# Substitutions in a nanobody designed against an anti-sigma factor antagonist

The target was an anti-sigma factor antagonist from a Poribacteria bacterium.

Target sequence: MAVNVRHRDNVVILELNGKIFGPAALEFKRAFEEQIASCAGTPKFLVDFADVTIMGSSGLGALTGAYVSVEQKGGLVAIINVGPNIQNLMIRSKLVEQFEPFDSEEEAIDALNAE

Starting nanobody, numbered sequentially along the chain: QVQLVESGGGLVQAGGSLRLSCAASGFSIWILNMYWYRQAPGKEREWVAAISPEDGSTEYADSVKGRFTISRDNAKNTVYLQMNSLKPEDTAVYYCYVKMRRSYWGQGTQVTVSA

Predicted structure:
Amino acid sequence: MAVNVRHRDNVVILELNGKIFGPAALEFKRAFEEQIASCAGTPKFLVDFADVTIMGSSGLGALTGAYVSVEQKGGLVAIINVGPNIQNLMIRSKLVEQFEPFDSEEEAIDALNAE
Amino acid sequence: QVQLVESGGGLVQAGGSLRLSCAASGFSIWILNMYWYRQAPGKEREWVAAISPEDGSTEYADSVKGRFTISRDNAKNTVYLQMNSLKPEDTAVYYCYVKMRRSYWGQGTQVTVSA
């Protein structure tokens, strides 16, 4: 499974696993879209990169498309555990300030639920 | 908890130098624009410098161009302001700032430049 979905404190947590390109990127995209569609209120998402080994352009595209959909509903997307290679990819891809980067799941959930 | 903590301020003679540091905790700065502001007594807080995640993408207020240099060290989760050729009009409390969905300010560090 490229993505595991769980819920904690009104936050939808997407745990990415492995190599996120090709069919795995589509699985991620669809899972994210399903969770966005299921939100009755303001969507709050956390994407956990701890077990991601590689992310391709299609995986990054799924992430940015989801950001746009969540933003349109007034929601937020936080990120944690992004490794150096994926950090460099995101910086080179000009994804500045689209995602809220935290040091841990607990910090992200606290920030997403603040106010 | 999201925190920004400034340090490195002090008393210095005109023409001198100081290096300010801003240590971030509770979030990661690697994909965020980071800012320095300052506030002189009885005046409005004013922008001083900005740095994007890419090195070399810096901007400065006209009053400090050529004298101040903003930099970042993502591995240390820290932003710096190197202040050279200091003038009495640089006397102010200097604040580190970041905006995600919320605005976060540091407590500030006092810089006093004597004639």

All structures and binding outcomes below were predicted in silico, and none was measured.

## Arg101Tyr

Replacing Arg101 in the binder's CDR3 with tyrosine gave a large predicted loss against the starting design, the initial parent sequence. The arginine had rested against target Leu76 and hydrogen-bonded through its backbone to target Glu100. The variant could not be placed reliably, perhaps because a rigid ring fitted poorly where a flexible chain had lain.

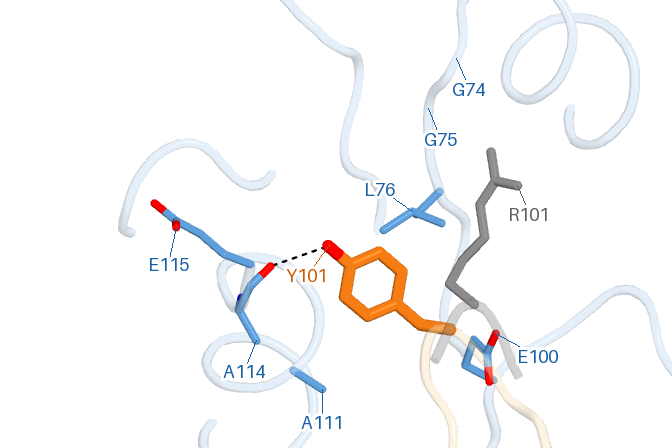
Arg101Tyr near target Leu76, Glu100, Ala114 and Glu115, with the old side chain gray, the new one orange and target residues blue. Only one of the repeated predictions is pictured each time, with dashes for its possible hydrogen bonds; only those that persist from model to model count as bonds in the text.

## Tyr35Glu

The CDR1 variant Tyr35Glu underperformed the parent sequence in silico. Tyr35 had only grazed target Glu97, and the glutamate made no consistent contact, while binder Asn33 lost its packing against Glu97. A second negative charge near that target carboxylate may have been unfavorable.

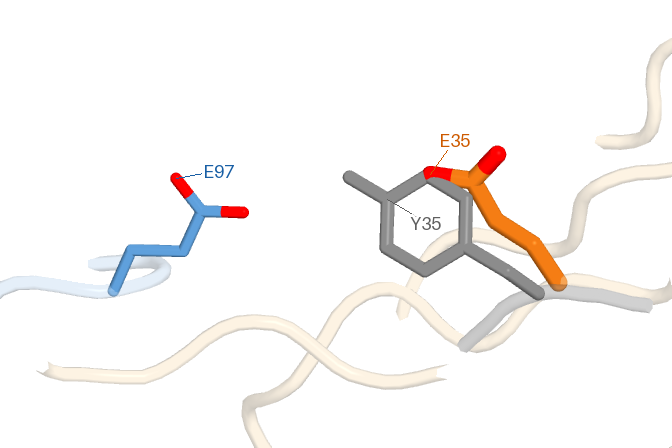
Tyr35Glu with target Glu97.

## Asn33Phe

Asn33Phe, also in CDR1, was predicted to weaken binding greatly. The asparagine had packed against target Glu97 and hydrogen-bonded to it, whereas the variant had no dependable binding geometry. Phenylalanine cannot form that side-chain bond and probably crowded the site.

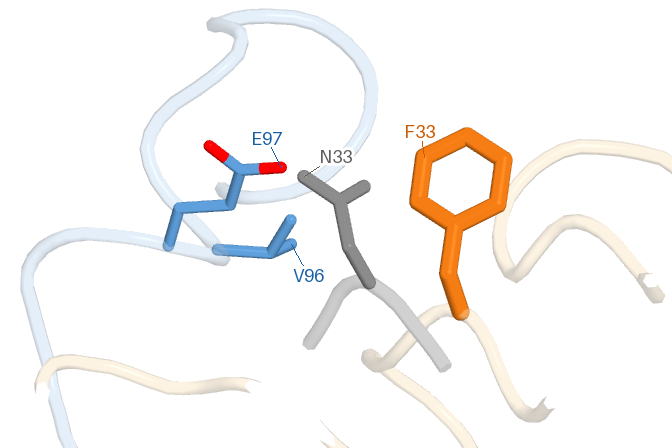
Asn33Phe beside target Val96 and Glu97.

## Ser28Arg and Ile31Met

Together, the CDR1 substitutions Ser28Arg and Ile31Met produced a predicted gain, and the variant became the parent sequence. Arg28 kept the backbone hydrogen bond with target Pro101 and replaced serine's hydrogen bond to target Asp103 with packing and a salt bridge. Ile31 had touched target Met90, Leu95 and Pro101, whereas the longer, unbranched methionine lay against Ile79, Phe99 and Pro101.

Binder Gln1 and Gly26 gained backbone hydrogen bonds to target Glu107 and Asp103, respectively, although positions 31 and 33 lost their bonds to target Glu97. Charge pairing and a better hydrophobic fit were both plausible contributors, but neither substitution was tested alone.

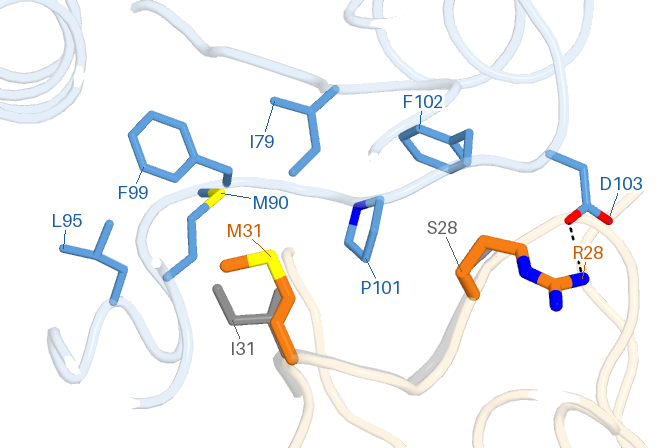
Ser28Arg and Ile31Met among target Ile79, Met90, Leu95, Phe99, Pro101 and Asp103.

## Phe27Tyr and Pro53Ser

A variant combining Phe27Tyr in CDR1 with Pro53Ser in CDR2 underperformed by a wide margin in silico. In the parent sequence, Phe27 lay against target Phe102 and Pro53 against target Val96. Each substitution brought a hydroxyl to a nonpolar contact, but no credible complex emerged, and this variant could not separate their effects.

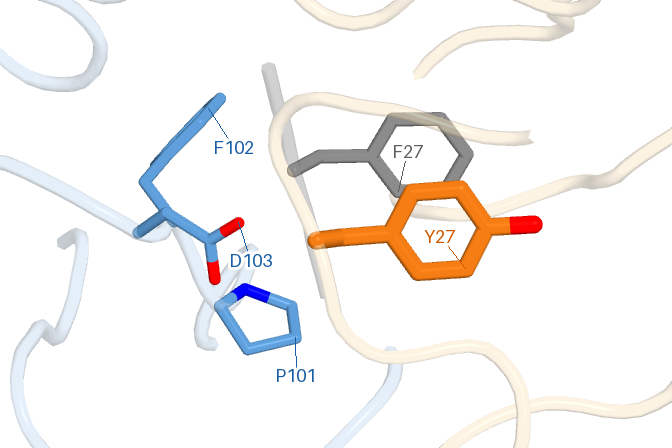
Phe27Tyr with target Pro101, Phe102 and Asp103.

## Pro53Ala

Pro53Ala left predicted binding essentially unchanged and was not retained. Alanine preserved the contact with target Val96, suggesting that the proline ring itself was dispensable. Binder Met31 and Asn33 gained backbone hydrogen bonds to target Glu97, without evident net benefit.

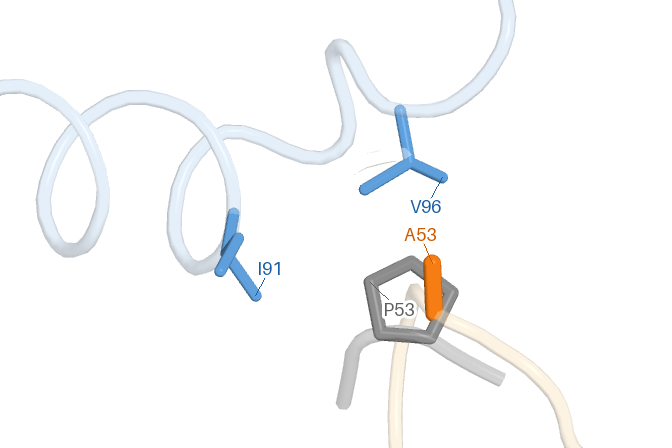
Pro53Ala near target Ile91 and Val96.

## Glu54Arg and Arg102Asn

Pairing Glu54Arg in CDR2 with Arg102Asn in CDR3 led to a large predicted loss. Glu54 had made marginal contact with target Ile91 and Lys94, and the new arginine settled against Val96 instead. Asn102 lost the hydrogen bond that Arg102 had donated to the backbone of target Glu115. A positive charge near target Lys94 may have been costly, although the loss could not be assigned to either substitution.

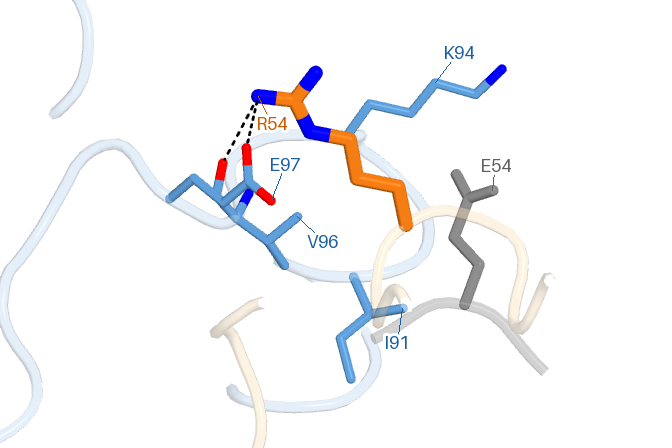
Glu54Arg with target Ile91, Lys94, Val96 and Glu97.

## Gly26Tyr

The CDR1 variant Gly26Tyr performed on a par with the parent sequence in silico, and glycine was kept. The backbone hydrogen bonds to target Asp103 persisted, and the ring added packing against target Glu107. This position apparently had room for a large side chain but contributed mainly through its backbone.

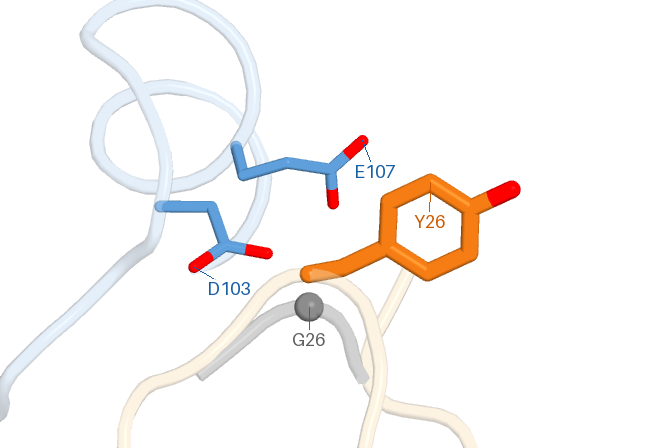
Gly26Tyr beside target Asp103 and Glu107.

## Asn33Ser

Asn33Ser was predicted to strengthen binding and was carried forward. In the parent sequence, Asn33 only brushed target Glu97, whereas serine hydrogen-bonded to it through both backbone and side chain. Binder Met31 also gained a backbone bond with Glu97, and binder Pro53 came to pack against it. The smaller polar residue probably let the loop sit closer to the glutamate, consistent with the predicted loss for bulky phenylalanine.

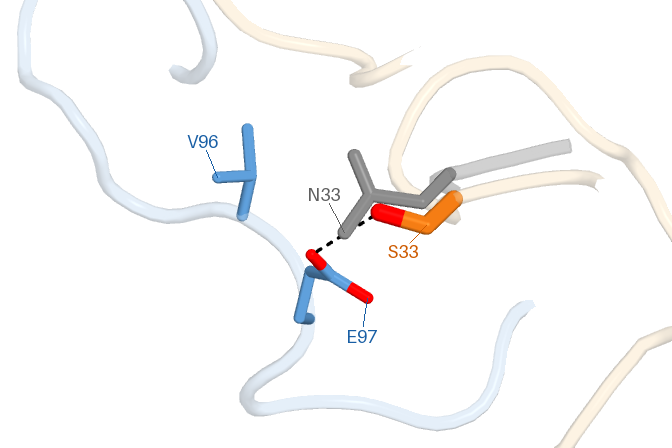
Asn33Ser with target Val96 and Glu97.

## Glu54Val

Glu54Val made no appreciable difference in silico and was not adopted. In the new parent sequence, Glu54 touched target Lys94 and Val96, and valine kept only the Val96 contact. An acidic partner for the target lysine therefore appeared unnecessary.

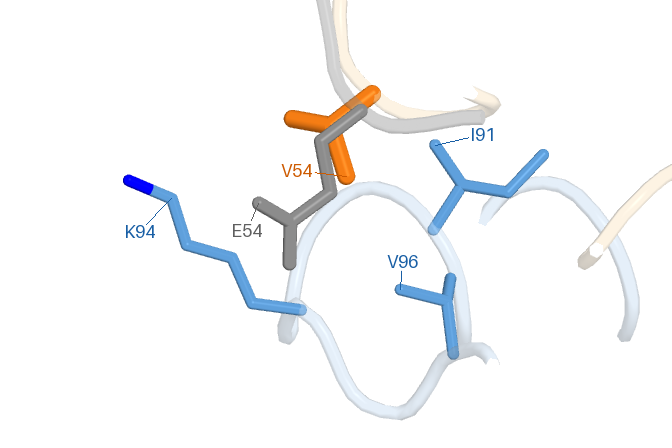
Glu54Val near target Ile91, Lys94 and Val96.

## Phe27Tyr

On its own, Phe27Tyr caused a large predicted loss. The ring still met target Phe102, but binder Val2 no longer did. The added hydroxyl may have disturbed a snug nonpolar cluster of these three residues. It could also have accounted for the earlier result with Pro53Ser, although that variant came from a different parent sequence.

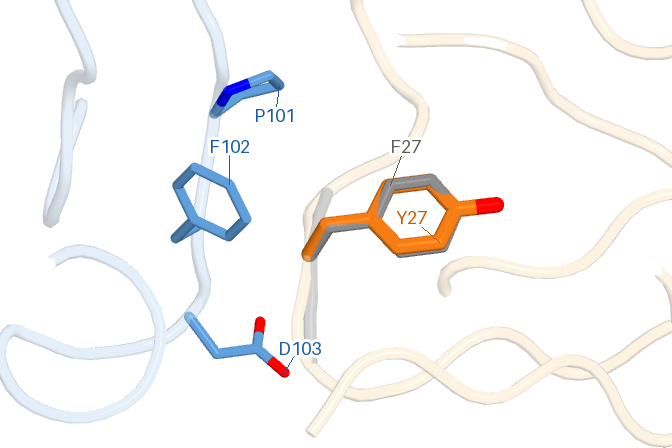
Phe27Tyr alongside target Pro101, Phe102 and Asp103.

## Phe27Arg

Phe27Arg underperformed the parent sequence severely in silico. With the aromatic partner of target Phe102 removed, the binder had no well-defined position on the target. Together with the tyrosine result, this suggested that the site tolerated neither charge nor added polarity.

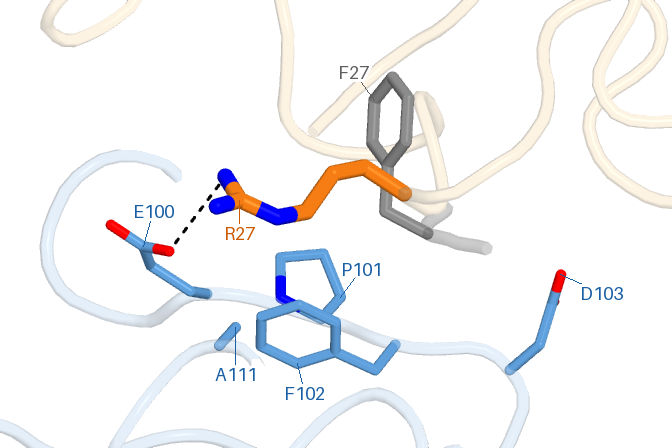
Phe27Arg among target Glu100, Pro101, Phe102, Asp103 and Ala111.

## Pro53Tyr and Arg102Met

Introducing Pro53Tyr with Arg102Met was predicted to weaken binding substantially. Tyr53 still touched target Val96 but no longer Glu97, and binder Met31 and Ser33 lost their backbone bonds to that glutamate. Met102 gave up arginine's hydrogen bonds to the backbone of target Ala114 and Glu115.

A new backbone bond from binder Phe27 to target Asp103 and a salt bridge from binder Arg101 to target Glu115 did not compensate. The bulky tyrosine may have pushed CDR1 away from Glu97, but its effect was not isolated.

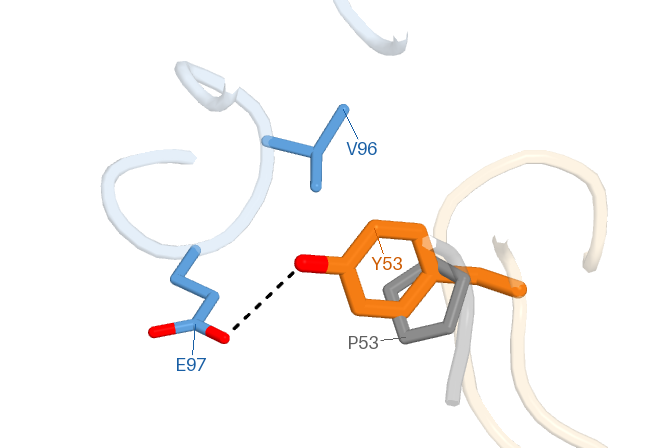
Pro53Tyr beside target Val96 and Glu97.

## Met31Ile and Ser33Thr

The reversion Met31Ile, combined with Ser33Thr, resulted in a large predicted loss. Met31 had packed against target Ile79, Val96, Phe99 and Pro101, and both binder residues had hydrogen-bonded to target Glu97. The variant yielded no trustworthy structure of the complex. Both replacements branch next to the backbone and may have crowded the loop, although the starting design had accommodated Ile31 and their separate effects remained unknown.

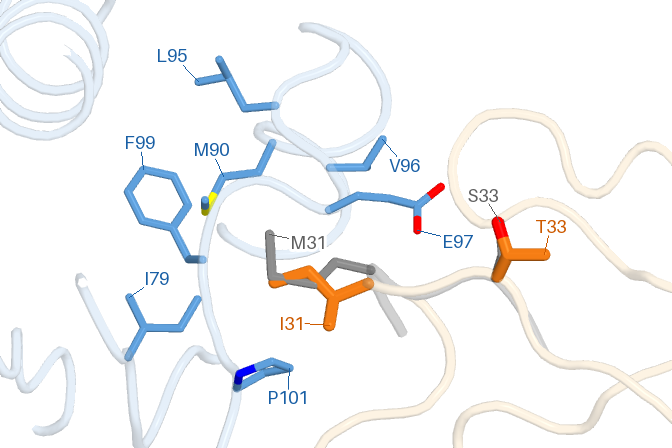
Met31Ile and Ser33Thr laid onto the pose of the parent sequence, with target Ile79, Val96, Glu97, Phe99 and Pro101.

## Gly26Asp

With Gly26Asp, the binder underperformed in silico. The backbone bonds to target Asp103 survived, and aspartate touched target Glu107, but its carboxylate lay close to both acidic residues. Because the larger tyrosine had been tolerated, charge repulsion was a likelier cause than size.

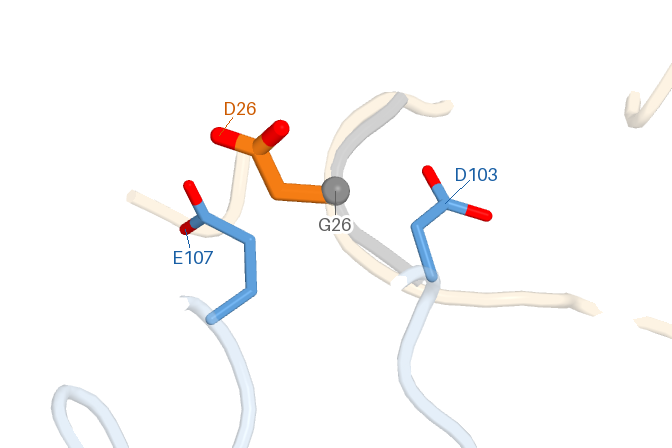
Gly26Asp with target Asp103 and Glu107.

## Met31Arg

Met31Arg was predicted to weaken binding sharply. No reliable bound arrangement was found for the variant. Methionine had occupied the hydrophobic patch around target Ile79 and Phe99, where burying a charged guanidinium group would probably be costly.

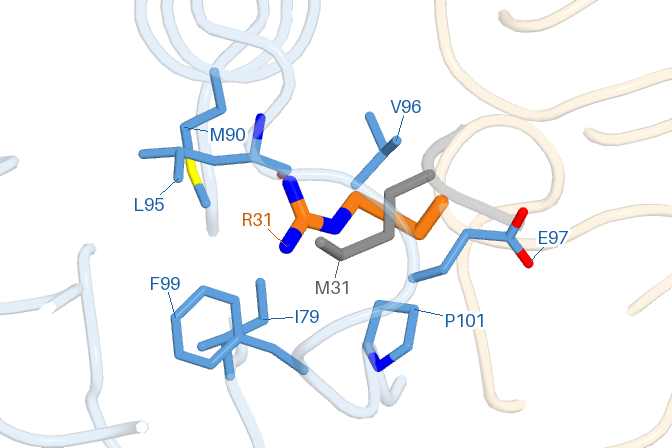
Met31Arg superimposed on the pose of the parent sequence, among target Ile79, Met90, Leu95, Val96, Phe99 and Pro101.

## Ser33Asp

Ser33Asp brought a large predicted loss. Serine had hydrogen-bonded to target Glu97, and with aspartate the binder's placement became uncertain. The substitution exchanged a hydrogen-bond donor for a negative charge that probably repelled the glutamate.

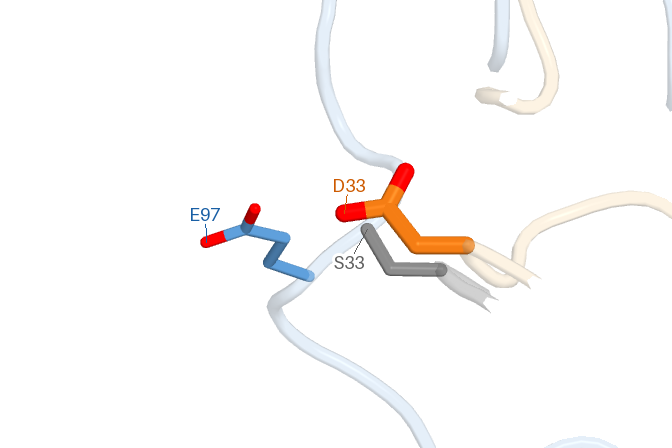
Ser33Asp next to target Glu97.

## Arg28Tyr and Asp55Glu

The variant carrying Arg28Tyr in CDR1 and Asp55Glu in CDR2 greatly underperformed in silico. Tyr28 kept the backbone bond with target Pro101 and packed against target Phe102 and Asp103, but the salt bridge to Asp103 was gone. Binder Pro53 also lost contact with target Glu97, while binder Val2 gained a backbone bond to target Glu107. Neither acid at position 55 engaged the target consistently, so the missing salt bridge was the more plausible cause, though an unproven one.

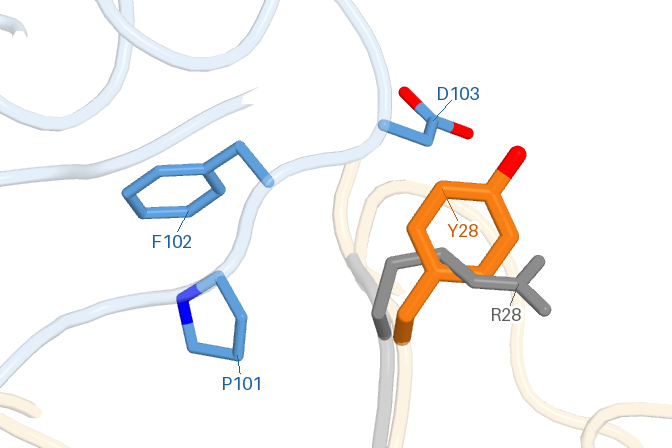
Arg28Tyr with target Pro101, Phe102 and Asp103.

## Arg102Leu

Arg102Leu outperformed the parent sequence in silico and was retained. Arginine had packed against target Ala114 and hydrogen-bonded to the backbone of Ala114 and Glu115, whereas leucine scarcely reached either residue. The contacts did not explain the gain. It did suggest that those bonds were dispensable, which cast more suspicion on Glu54Arg and Pro53Tyr in the earlier paired variants.

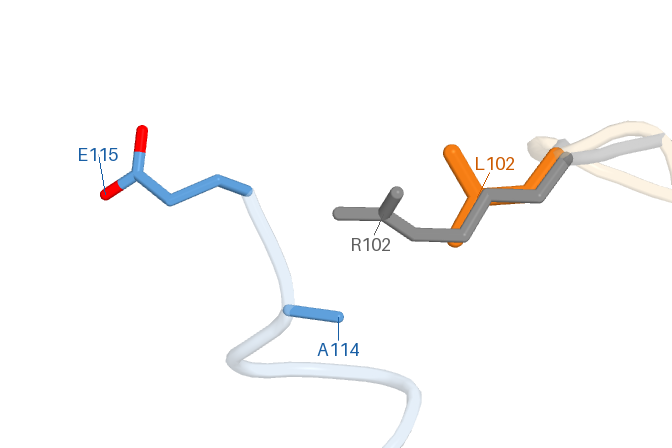
Arg102Leu near target Ala114 and Glu115.

## Ser28Arg, Ile31Met, Asn33Ser and Arg102Leu combined

The best design carried these four substitutions. It showed a large predicted gain over the starting nanobody, and its interface was modelled with confidence.

Final sequence: QVQLVESGGGLVQAGGSLRLSCAASGFRIWMLSMYWYRQAPGKEREWVAAISPEDGSTEYADSVKGRFTISRDNAKNTVYLQMNSLKPEDTAVYYCYVKMRLSYWGQGTQVTVSA

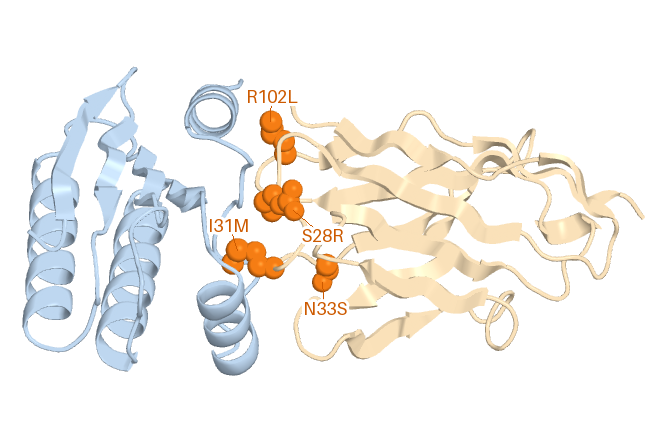
The whole final complex, with the target pale blue, the binder pale orange and the side chains that differ from the start as orange spheres.

## What the predictions favored

The predictions favored an interface carried by CDR1, whose backbone bonded to target Asp103, Pro101 and Glu97 through positions 26, 28, 31 and 33. The preferred side chains were phenylalanine at 27 against target Phe102 and a small hydrogen-bond donor, serine, at 33 beside target Glu97. Arginine at 28, opposite target Asp103, and flexible, nonpolar methionine at 31, against target Ile79 and Phe99, were favored as a pair. Binder Trp30 covered the neighboring surface around target Val82, Met90 and Ile91 but was never varied.

Outside CDR1, the predictions supported keeping Arg101 near target Leu76 and Glu100, and a compact nonpolar residue, proline or alanine, at 53 against target Val96. Leucine was preferred to arginine at 102, and position 54 accepted glutamate or valine.

The features to avoid, according to the predictions, were acidic side chains at binder positions 26, 33 and 35, all near target carboxylates, along with added polarity at 27, a positive charge at 31, and aromatic rings at 33, 101 and possibly 53.